# Shaping a minibinder against a peptidylprolyl isomerase

We start with a helical minibinder of 70 residues, which lays its second helix across a hydrophobic pocket of the target and rests its fourth helix alongside. The target is a peptidylprolyl isomerase from the fungal group leotiomyceta, or possibly one domain of it.

Target sequence: MGVQKTTLQEGTGPIPKPGQQVTIQYTGYLKDTTKPDNKGEKFDSSVGRGPFVVQIGTGQVIKGWDEGVTTMKQGEKATLDITSGFPGHIPPNASLIFDVELQKVQ

Starting design: MDEEEIKKIVKKFKEQGNLMMVALAQFEKFIETGDKEFVLAVFEELLKQDLDEASRKLIEIIYNYVKEYQ

The two are predicted to dock like this:
Amino acid sequence: MGVQKTTLQEGTGPIPKPGQQVTIQYTGYLKDTTKPDNKGEKFDSSVGRGPFVVQIGTGQVIKGWDEGVTTMKQGEKATLDITSGFPGHIPPNASLIFDVELQKVQ
Amino acid sequence: MDEEEIKKIVKKFKEQGNLMMVALAQFEKFIETGDKEFVLAVFEELLKQDLDEASRKLIEIIYNYVKEYQ
Repeated sequence: MGVQKTTLQEGTGPIPKPGQQVTIQYTGYLKDTTKPDNKGEKFDSSVGRGPFVVQIGTGQVIKGWDEGVTTMKQGEKATLDITSGFPGHIPPNASLIFDVELQKVQ
Repeated sequence: MDEEEIKKIVKKFKEQGNLMMVALAQFEKFIETGDKEFVLAVFEELLKQDLDEASRKLIEIIYNYVKEYQ
């Protein structure tokens, strides 16, 4: 399972444990190594809809999120590079890049 | 196939505004189990929703990949 987290802004709050509810703002891109920051086409974003509220670490989201977000502190902004969680079966791109901000841990 | 269960799953995530995460999680489940019948049914329900253009495009790409998988 491959997720690489790159911290863009450190948080100061708690790190969520599996089973806790998190509130996340995110933008997802198809990985494209020919583009700046490997960010290809944007396929989804919570910015226009409001933050995403979900239980983390329990399989309600893709494994790269369950693994990556449970290493983040509340207030942290990070990029998640999710590569080996999708064994080469997605035809145009097998990898996803998410910019995430962990806004709240409950 | 249980259409009502699928509609409940999609409705729950539609209320949260996160239909793309349903698509990605279902594709990941397909990769792990190989059970494409249920996953295709979920994708068919997702494509009935009012999706923005970028979300629809990616969901269609994944749907066609799963549909054509041998």

On helix 2, Met21, Leu24 and Phe27 meet nonpolar target residues, including Trp65, Phe43 and Phe86 respectively, while Glu28 and Glu32 reach target Lys63. The preceding loop hydrogen-bonds to target Tyr26 and Arg49, and helix 4 leans on target Phe43.

All structures and effects here are computed from predicted interfaces, not measured. We compare each mutant with the reference, the best design so far, and mutations always refer to the binder.

## 1. I9V/N18A/L46I

In the loop, Asn18 hydrogen-bonds to target Tyr26 and Arg49 and touches target Phe52. Ile9 and Leu46, on helices 1 and 3, make no consistent contact. Computed binding goes up, and this mutant becomes the reference. Ala18 keeps only the phenylalanine contact, while binder Gln16 engages target Phe52 and Val53. A smaller residue may let the loop settle, though the other mutations could contribute.

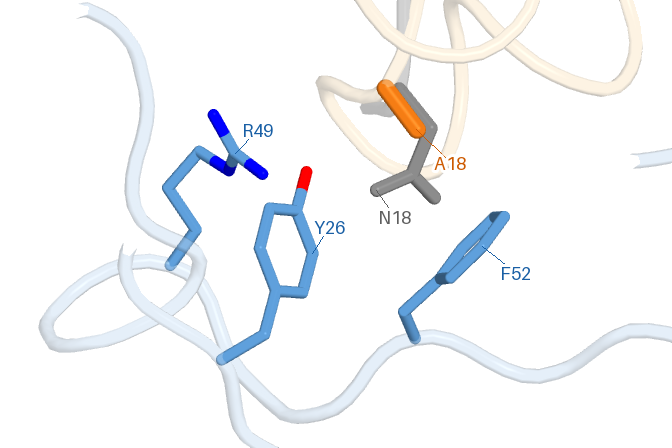
N18A beside target Tyr26, Arg49 and Phe52, with the old side chain gray, the new one orange and target residues blue. In every panel, a dashed line is a polar contact in that particular model; the text counts only contacts that most of the models share.

## 2. L24A

Leu24, on helix 2, lies against target Phe43, Ile90 and Leu96. With alanine there, computed binding goes down sharply, and no reliable docking is predicted. This lone substitution suggests that leucine fills an essential hydrophobic space that a methyl group cannot.

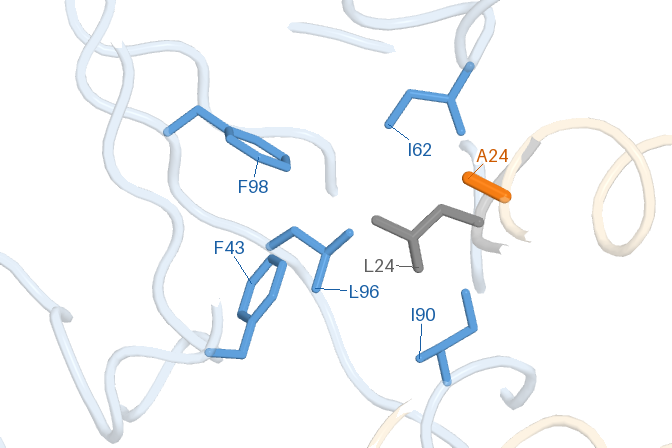
L24A, laid onto the reference pose, with target Phe43, Ile62, Ile90, Leu96 and Phe98.

## 3. M21R/L24R/F27A

Met21 sits among target Tyr26, Phe52, Val61, Trp65 and Phe98. Leu24 touches target Phe43, Ile90 and Leu96, and Phe27 meets target Phe86 and Ile90. Computed binding falls steeply, leaving the binder's placement uncertain. Burying arginines in this nonpolar surface is probably costly, as may be losing the ring.

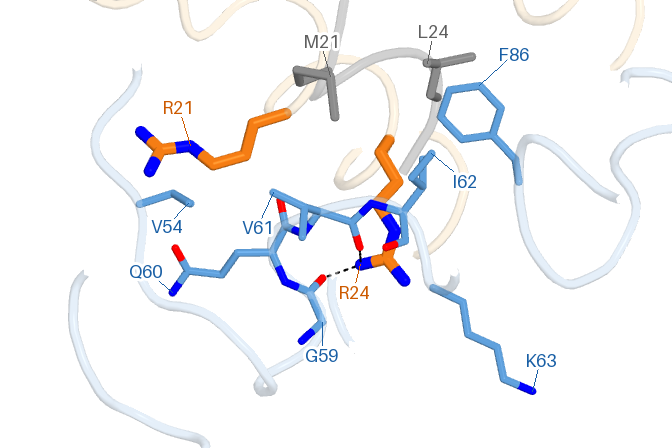
M21R/L24R, shown with target residues including Val61, Ile62, Lys63 and Phe86.

## 4. A54E

Ala54, on helix 4, has no persistent target contact in the reference. Glutamate sends computed binding up, and we carry it forward. Glu54 also lacks a steady partner, although binder Ile31 and Glu32 gain packing against target Phe86 and Lys63, respectively. The local contacts do not explain this gain.

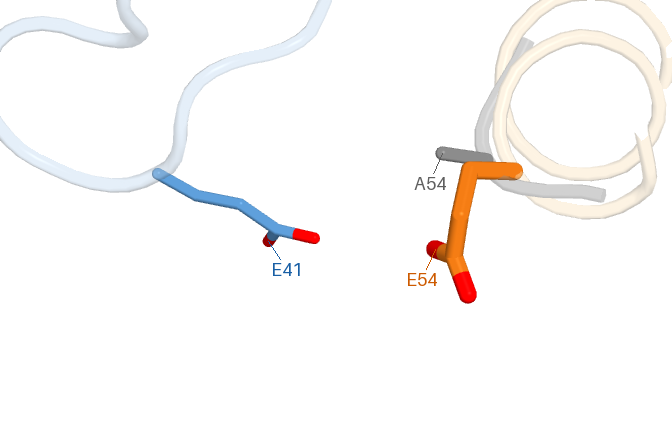
A54E, shown with target Glu41.

## 5. E32H/L58K

Glu32 forms a salt bridge with target Lys63, and Leu58, on helix 4, rests on target Phe43. Computed binding drops a long way. The binder docks differently, with His32 bonding to the backbone of target Thr83 and Lys58 pairing with target Asp44, close to the positive charge of target Arg49. These contacts apparently cannot replace the original ones.

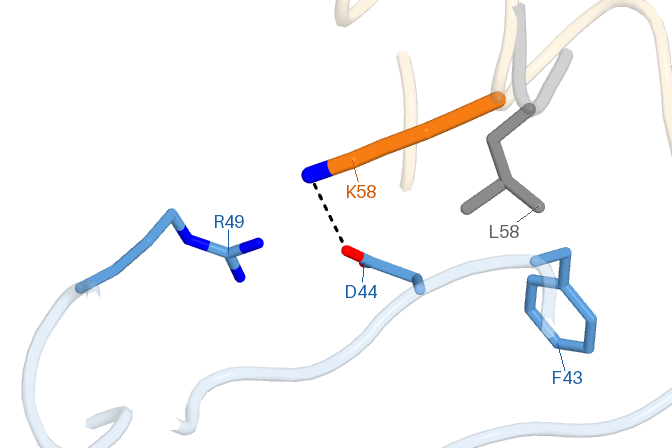
L58K, with the old binder laid onto the new pose, beside target Phe43, Asp44 and Arg49.

## 6. M21V/I31V

Met21 reaches target Tyr26, Phe52, Trp65 and Phe98, while Ile31, farther along helix 2, touches target Phe86. Here computed binding goes down. Val21 picks up target Val61 but loses target Trp65 and Phe98, and Val31 has no regular partner. Valine may be too short at either site.

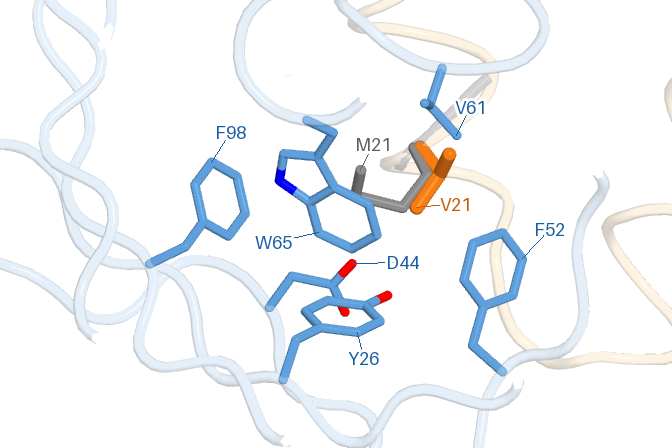
M21V among target Tyr26, Asp44, Phe52, Val61, Trp65 and Phe98.

## 7. G17Y/M21W

Gly17 bonds through its backbone to target Arg49, and Met21 occupies the aromatic pocket. The result is a large fall in computed binding, without a dependable pose. Tryptophan may overfill the pocket, or the loop may need glycine's unusual backbone freedom.

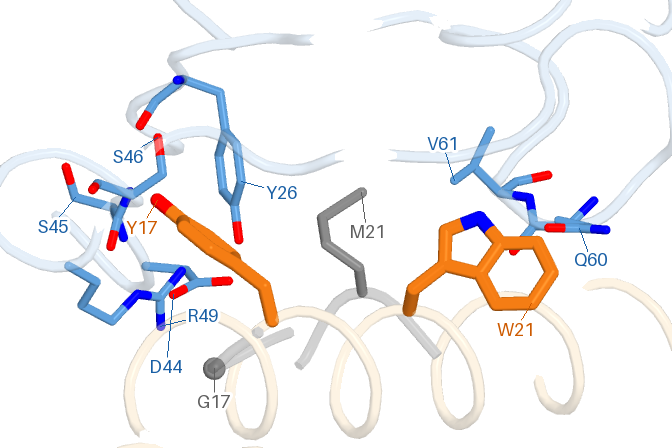
G17Y/M21W, laid onto the reference pose, with target residues including Tyr26, Asp44, Arg49 and Val61.

## 8. Q16I/I31Y

Gln16, ending helix 1, touches target Phe52 and Val53 and hydrogen-bonds to the latter's backbone. Ile31 contacts target Phe86. Computed binding declines. Tyr31 spreads across target Gly85, Phe86 and Pro87, but Ile16 retains only target Phe52. Losing glutamine's hydrogen bond may outweigh the wider packing.

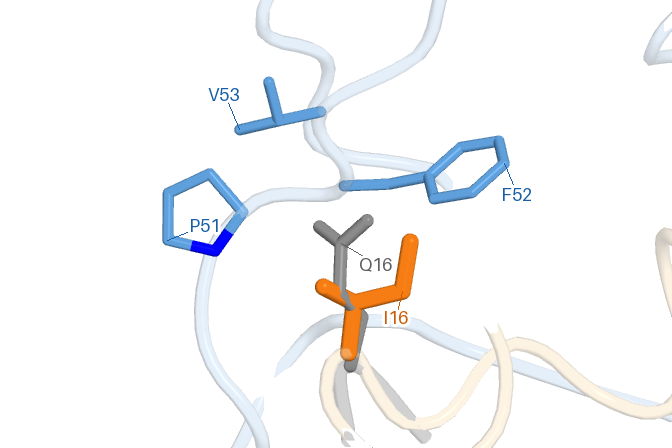
Q16I beside target Pro51, Phe52 and Val53.

## 9. M20A/A25W

On helix 2, Met20 lies against target Phe43 and Asp44, and Ala25 touches target Val61. Computed binding rises, giving us a new reference. Trp25 covers target Gly59, Gln60 and Val61 and hydrogen-bonds to the glycine's backbone. Ala20 keeps the aspartate contact, while helix 4 gains contacts with target Phe43 and Glu41. Plausibly, the broad ring grips the target's loop while alanine makes room for helix 4.

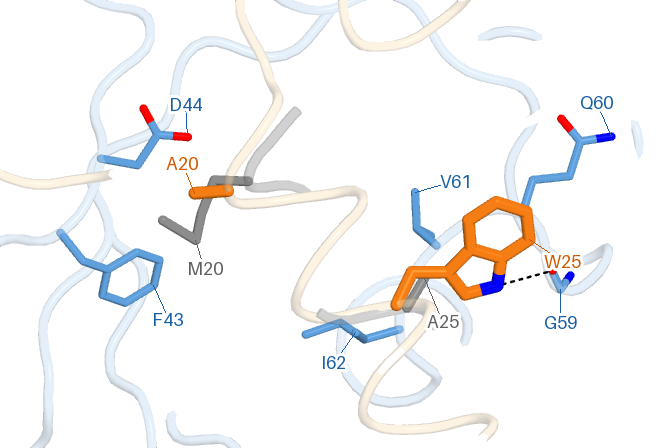
M20A/A25W with target Phe43, Asp44, Gly59, Gln60, Val61 and Ile62.

## 10. F13S/G17W/K29T

Phe13, on helix 1, meets target Phe52 and Val61. Gly17 bonds to target Arg49, and Lys29, on helix 2, only grazes target Gly59. Computed binding goes far down, and the prediction finds no convincing arrangement. Bulk at position 17 is again a suspect, along with the lost aromatic packing.

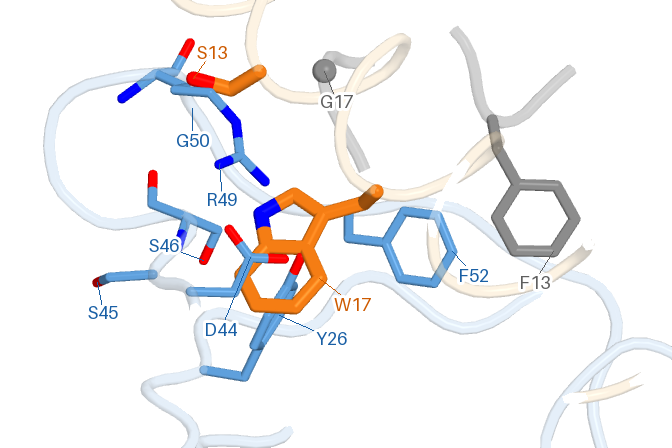
F13S/G17W, laid onto the reference pose, with target residues including Tyr26, Asp44, Arg49 and Phe52.

## 11. A18N/E54A

Ala18 touches target Phe52, and Glu54 now rests against target Lys42 and Phe43. Restoring both starting residues takes computed binding down substantially. Asn18 recovers its hydrogen bonds to target Tyr26 and Arg49, while Ala54 loses target Lys42. Those bonds may not repay the cost of stripping water from asparagine, though removing the glutamate could matter too.

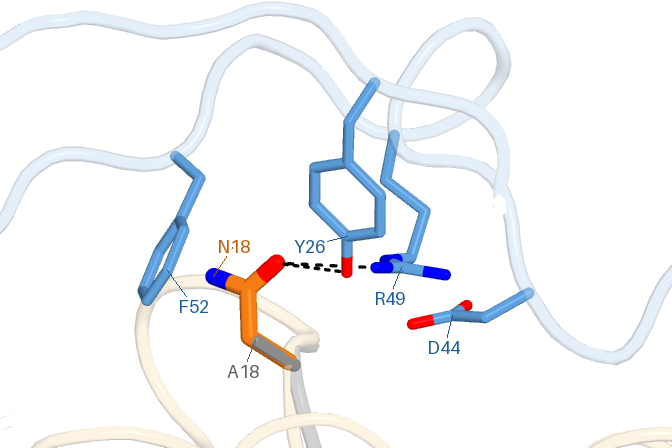
A18N beside target Tyr26, Asp44, Arg49 and Phe52.

## 12. A18P

This mutation changes only Ala18, the loop residue against target Phe52. Computed binding falls sharply. Pro18 keeps that contact, but binder Gln16 stops packing on target Val53, and Trp25 on target Gly59. Proline restricts the backbone and lacks an amide hydrogen, so it probably disturbs the loop's fit.

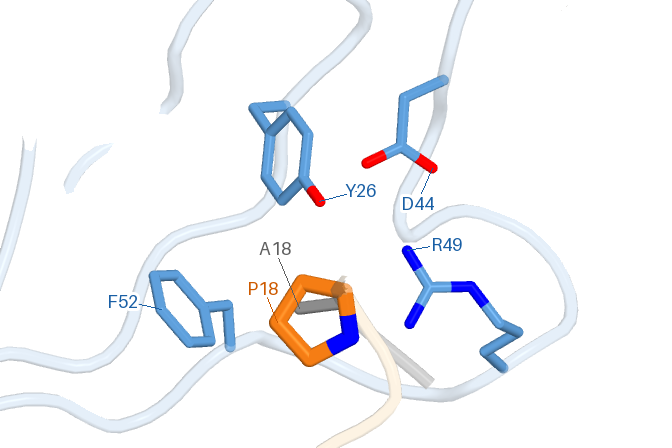
A18P beside target Tyr26, Asp44, Arg49 and Phe52.

## 13. F13H/W25F/L58H

Phe13 contacts target Phe52 and Val61, Trp25 covers target Gly59 through Val61, and Leu58 meets target Phe43. We see a steep drop in computed binding, with no trustworthy placement. Phenylalanine cannot donate tryptophan's hydrogen bond, and the histidines bring polarity to hydrophobic contacts. Any of these could be responsible.

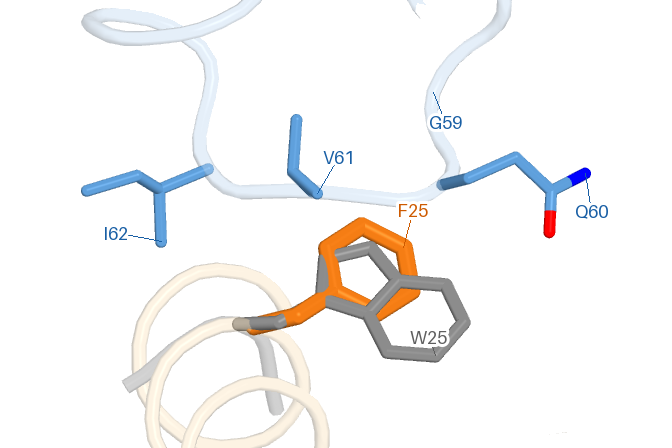
W25F with target Gly59, Gln60, Val61 and Ile62.

## 14. F27H/E54Q

Phe27 leans on target Phe86, and Glu54 on target Lys42 and Phe43. Computed binding goes down. Both new residues keep their phenylalanine partners, but Gln54 loses the lysine. The cause could be the missing negative charge or the smaller, more polar ring.

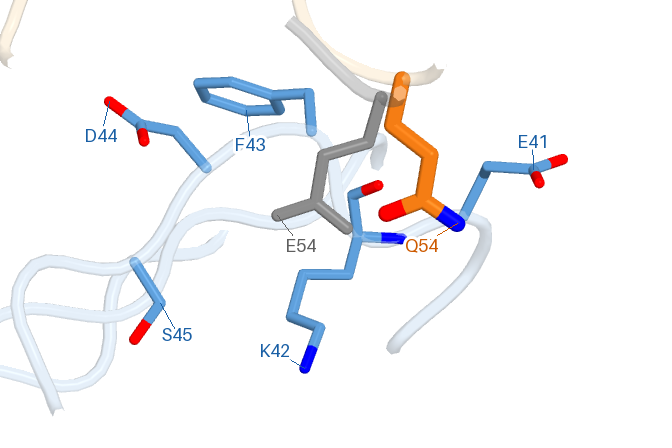
E54Q beside target Glu41, Lys42, Phe43, Asp44 and Ser45.

## 15. W25I/L58D

Trp25 hydrogen-bonds to target Gly59 and covers its loop, while Leu58 sits on target Phe43. This pair lowers computed binding greatly. Ile25 touches target Gln60, Val61 and Ile62 without that bond. Asp58 turns to target His89, and binder Glu54 and Ser55 lose contacts with target Phe43, suggesting that helix 4 has lost its footing.

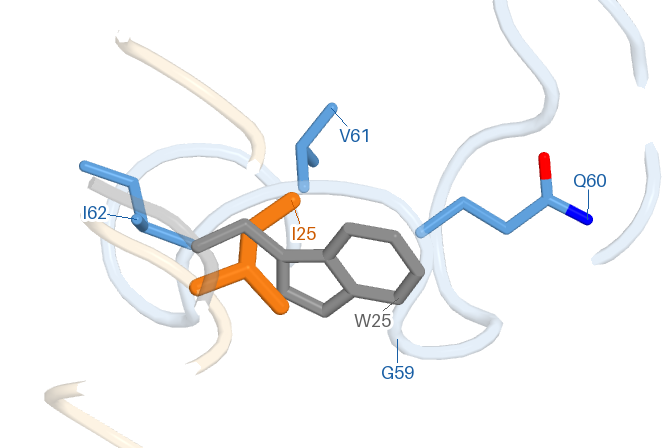
W25I with target Gly59, Gln60, Val61 and Ile62.

## 16. E28H/E54Q

Glu28 touches target Ile62 and Lys63 and hydrogen-bonds to the lysine's backbone. Glu54 meets target Lys42 and Phe43. Computed binding goes down by a wide margin. His28 contacts target Met1 and Ile62 without the hydrogen bond, and Gln54 keeps only target Phe43. Since mutant 14 shares E54Q and suffers less, Glu28 probably matters in its own right.

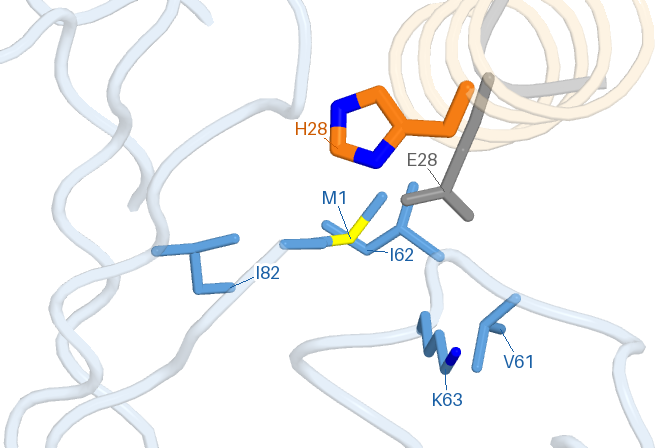
E28H among target Met1, Val61, Ile62, Lys63 and Ile82.

## 17. A20L/E54R

Ala20 touches target Asp44, next to where Glu54 meets target Lys42 and Phe43. Computed binding drops heavily. Leu20 adds contact with target Phe43, and Arg54 bonds to the backbone of target Lys42. However, binder Ser55 loses its hydrogen bond to target Phe43, and Lys57 its salt bridge to target Glu41. Added bulk or reversed charge may unseat helix 4.

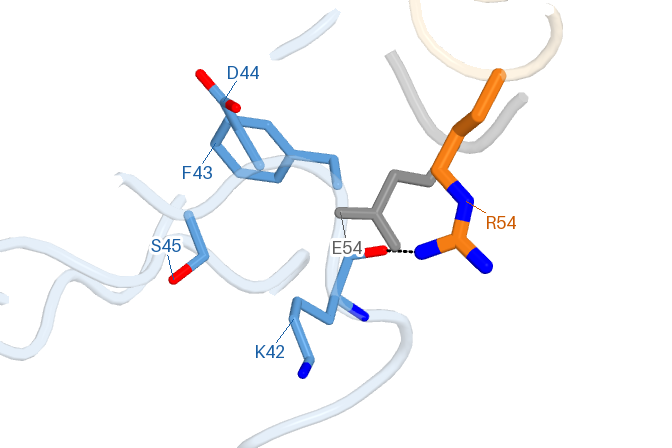
E54R beside target Lys42, Phe43, Asp44 and Ser45.

## 18. M21L/I62L

Met21 now contacts target Tyr26, Trp65 and Phe98, while the binder's Ile62, on helix 4, has no lasting target contact. Computed binding goes up, and we keep both mutations. Leu21 holds the same partners and adds target Phe52, and Trp25 gains the target's Ile62. Branched leucine may fill the pocket more snugly, though binder Leu62, still without a partner, could help indirectly.

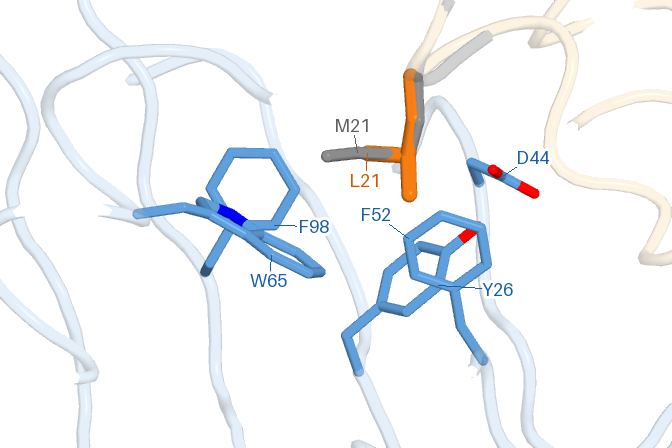
M21L among target Tyr26, Asp44, Phe52, Trp65 and Phe98.

## What this target wants

Mutant 18 is the best design overall, carrying I9V/N18A/M20A/M21L/A25W/L46I/A54E/I62L. Its computed binding is far above the starting design's, and its interface is predicted with confidence.

Final design: MDEEEIKKVVKKFKEQGALALVALWQFEKFIETGDKEFVLAVFEEILKQDLDEESRKLIEILYNYVKEYQ

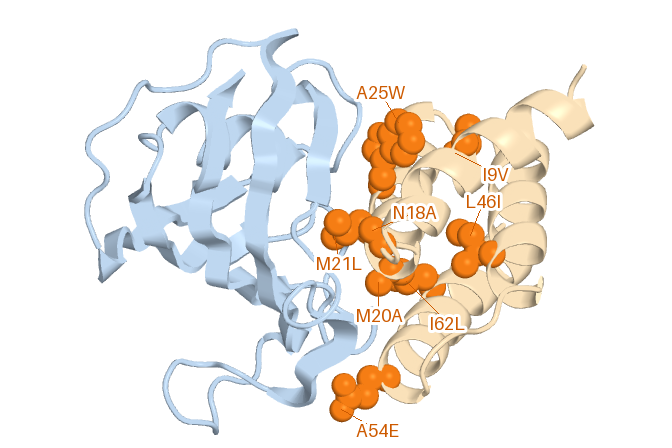
The final complex, with the target pale blue, the binder pale orange and side chains that differ from the start as orange spheres.

The predictions favor a hydrophobic face on helix 2 with closely matched side chains: Leu21 in the aromatic pocket, Leu24 against target Phe43 and Leu96, and Phe27 against target Phe86. Trp25 offers both a broad ring and a hydrogen bond to target Gly59, while acidic Glu28 and Glu32 engage target Lys63.

Around that face, they favor aromatic Phe13 on target Phe52, Gln16 bonding to the backbone of target Val53, and small residues at Gly17, Ala18 and Ala20. On helix 4, acidic Glu54 and nonpolar Leu58 rest on target Phe43, supported by Ser55 bonding to its backbone and Lys57 pairing with target Glu41.

The clearest things to avoid, each tested alone, are alanine at binder position 24 and proline at 18. With less certainty, the combined mutants argue against bulk at 17, short, oversized or charged residues at 21, polar residues at 13 or 58, and replacing Trp25 or the interface glutamates. Overall, the predictions favor snug nonpolar packing, edged by hydrogen bonds to the target's backbone.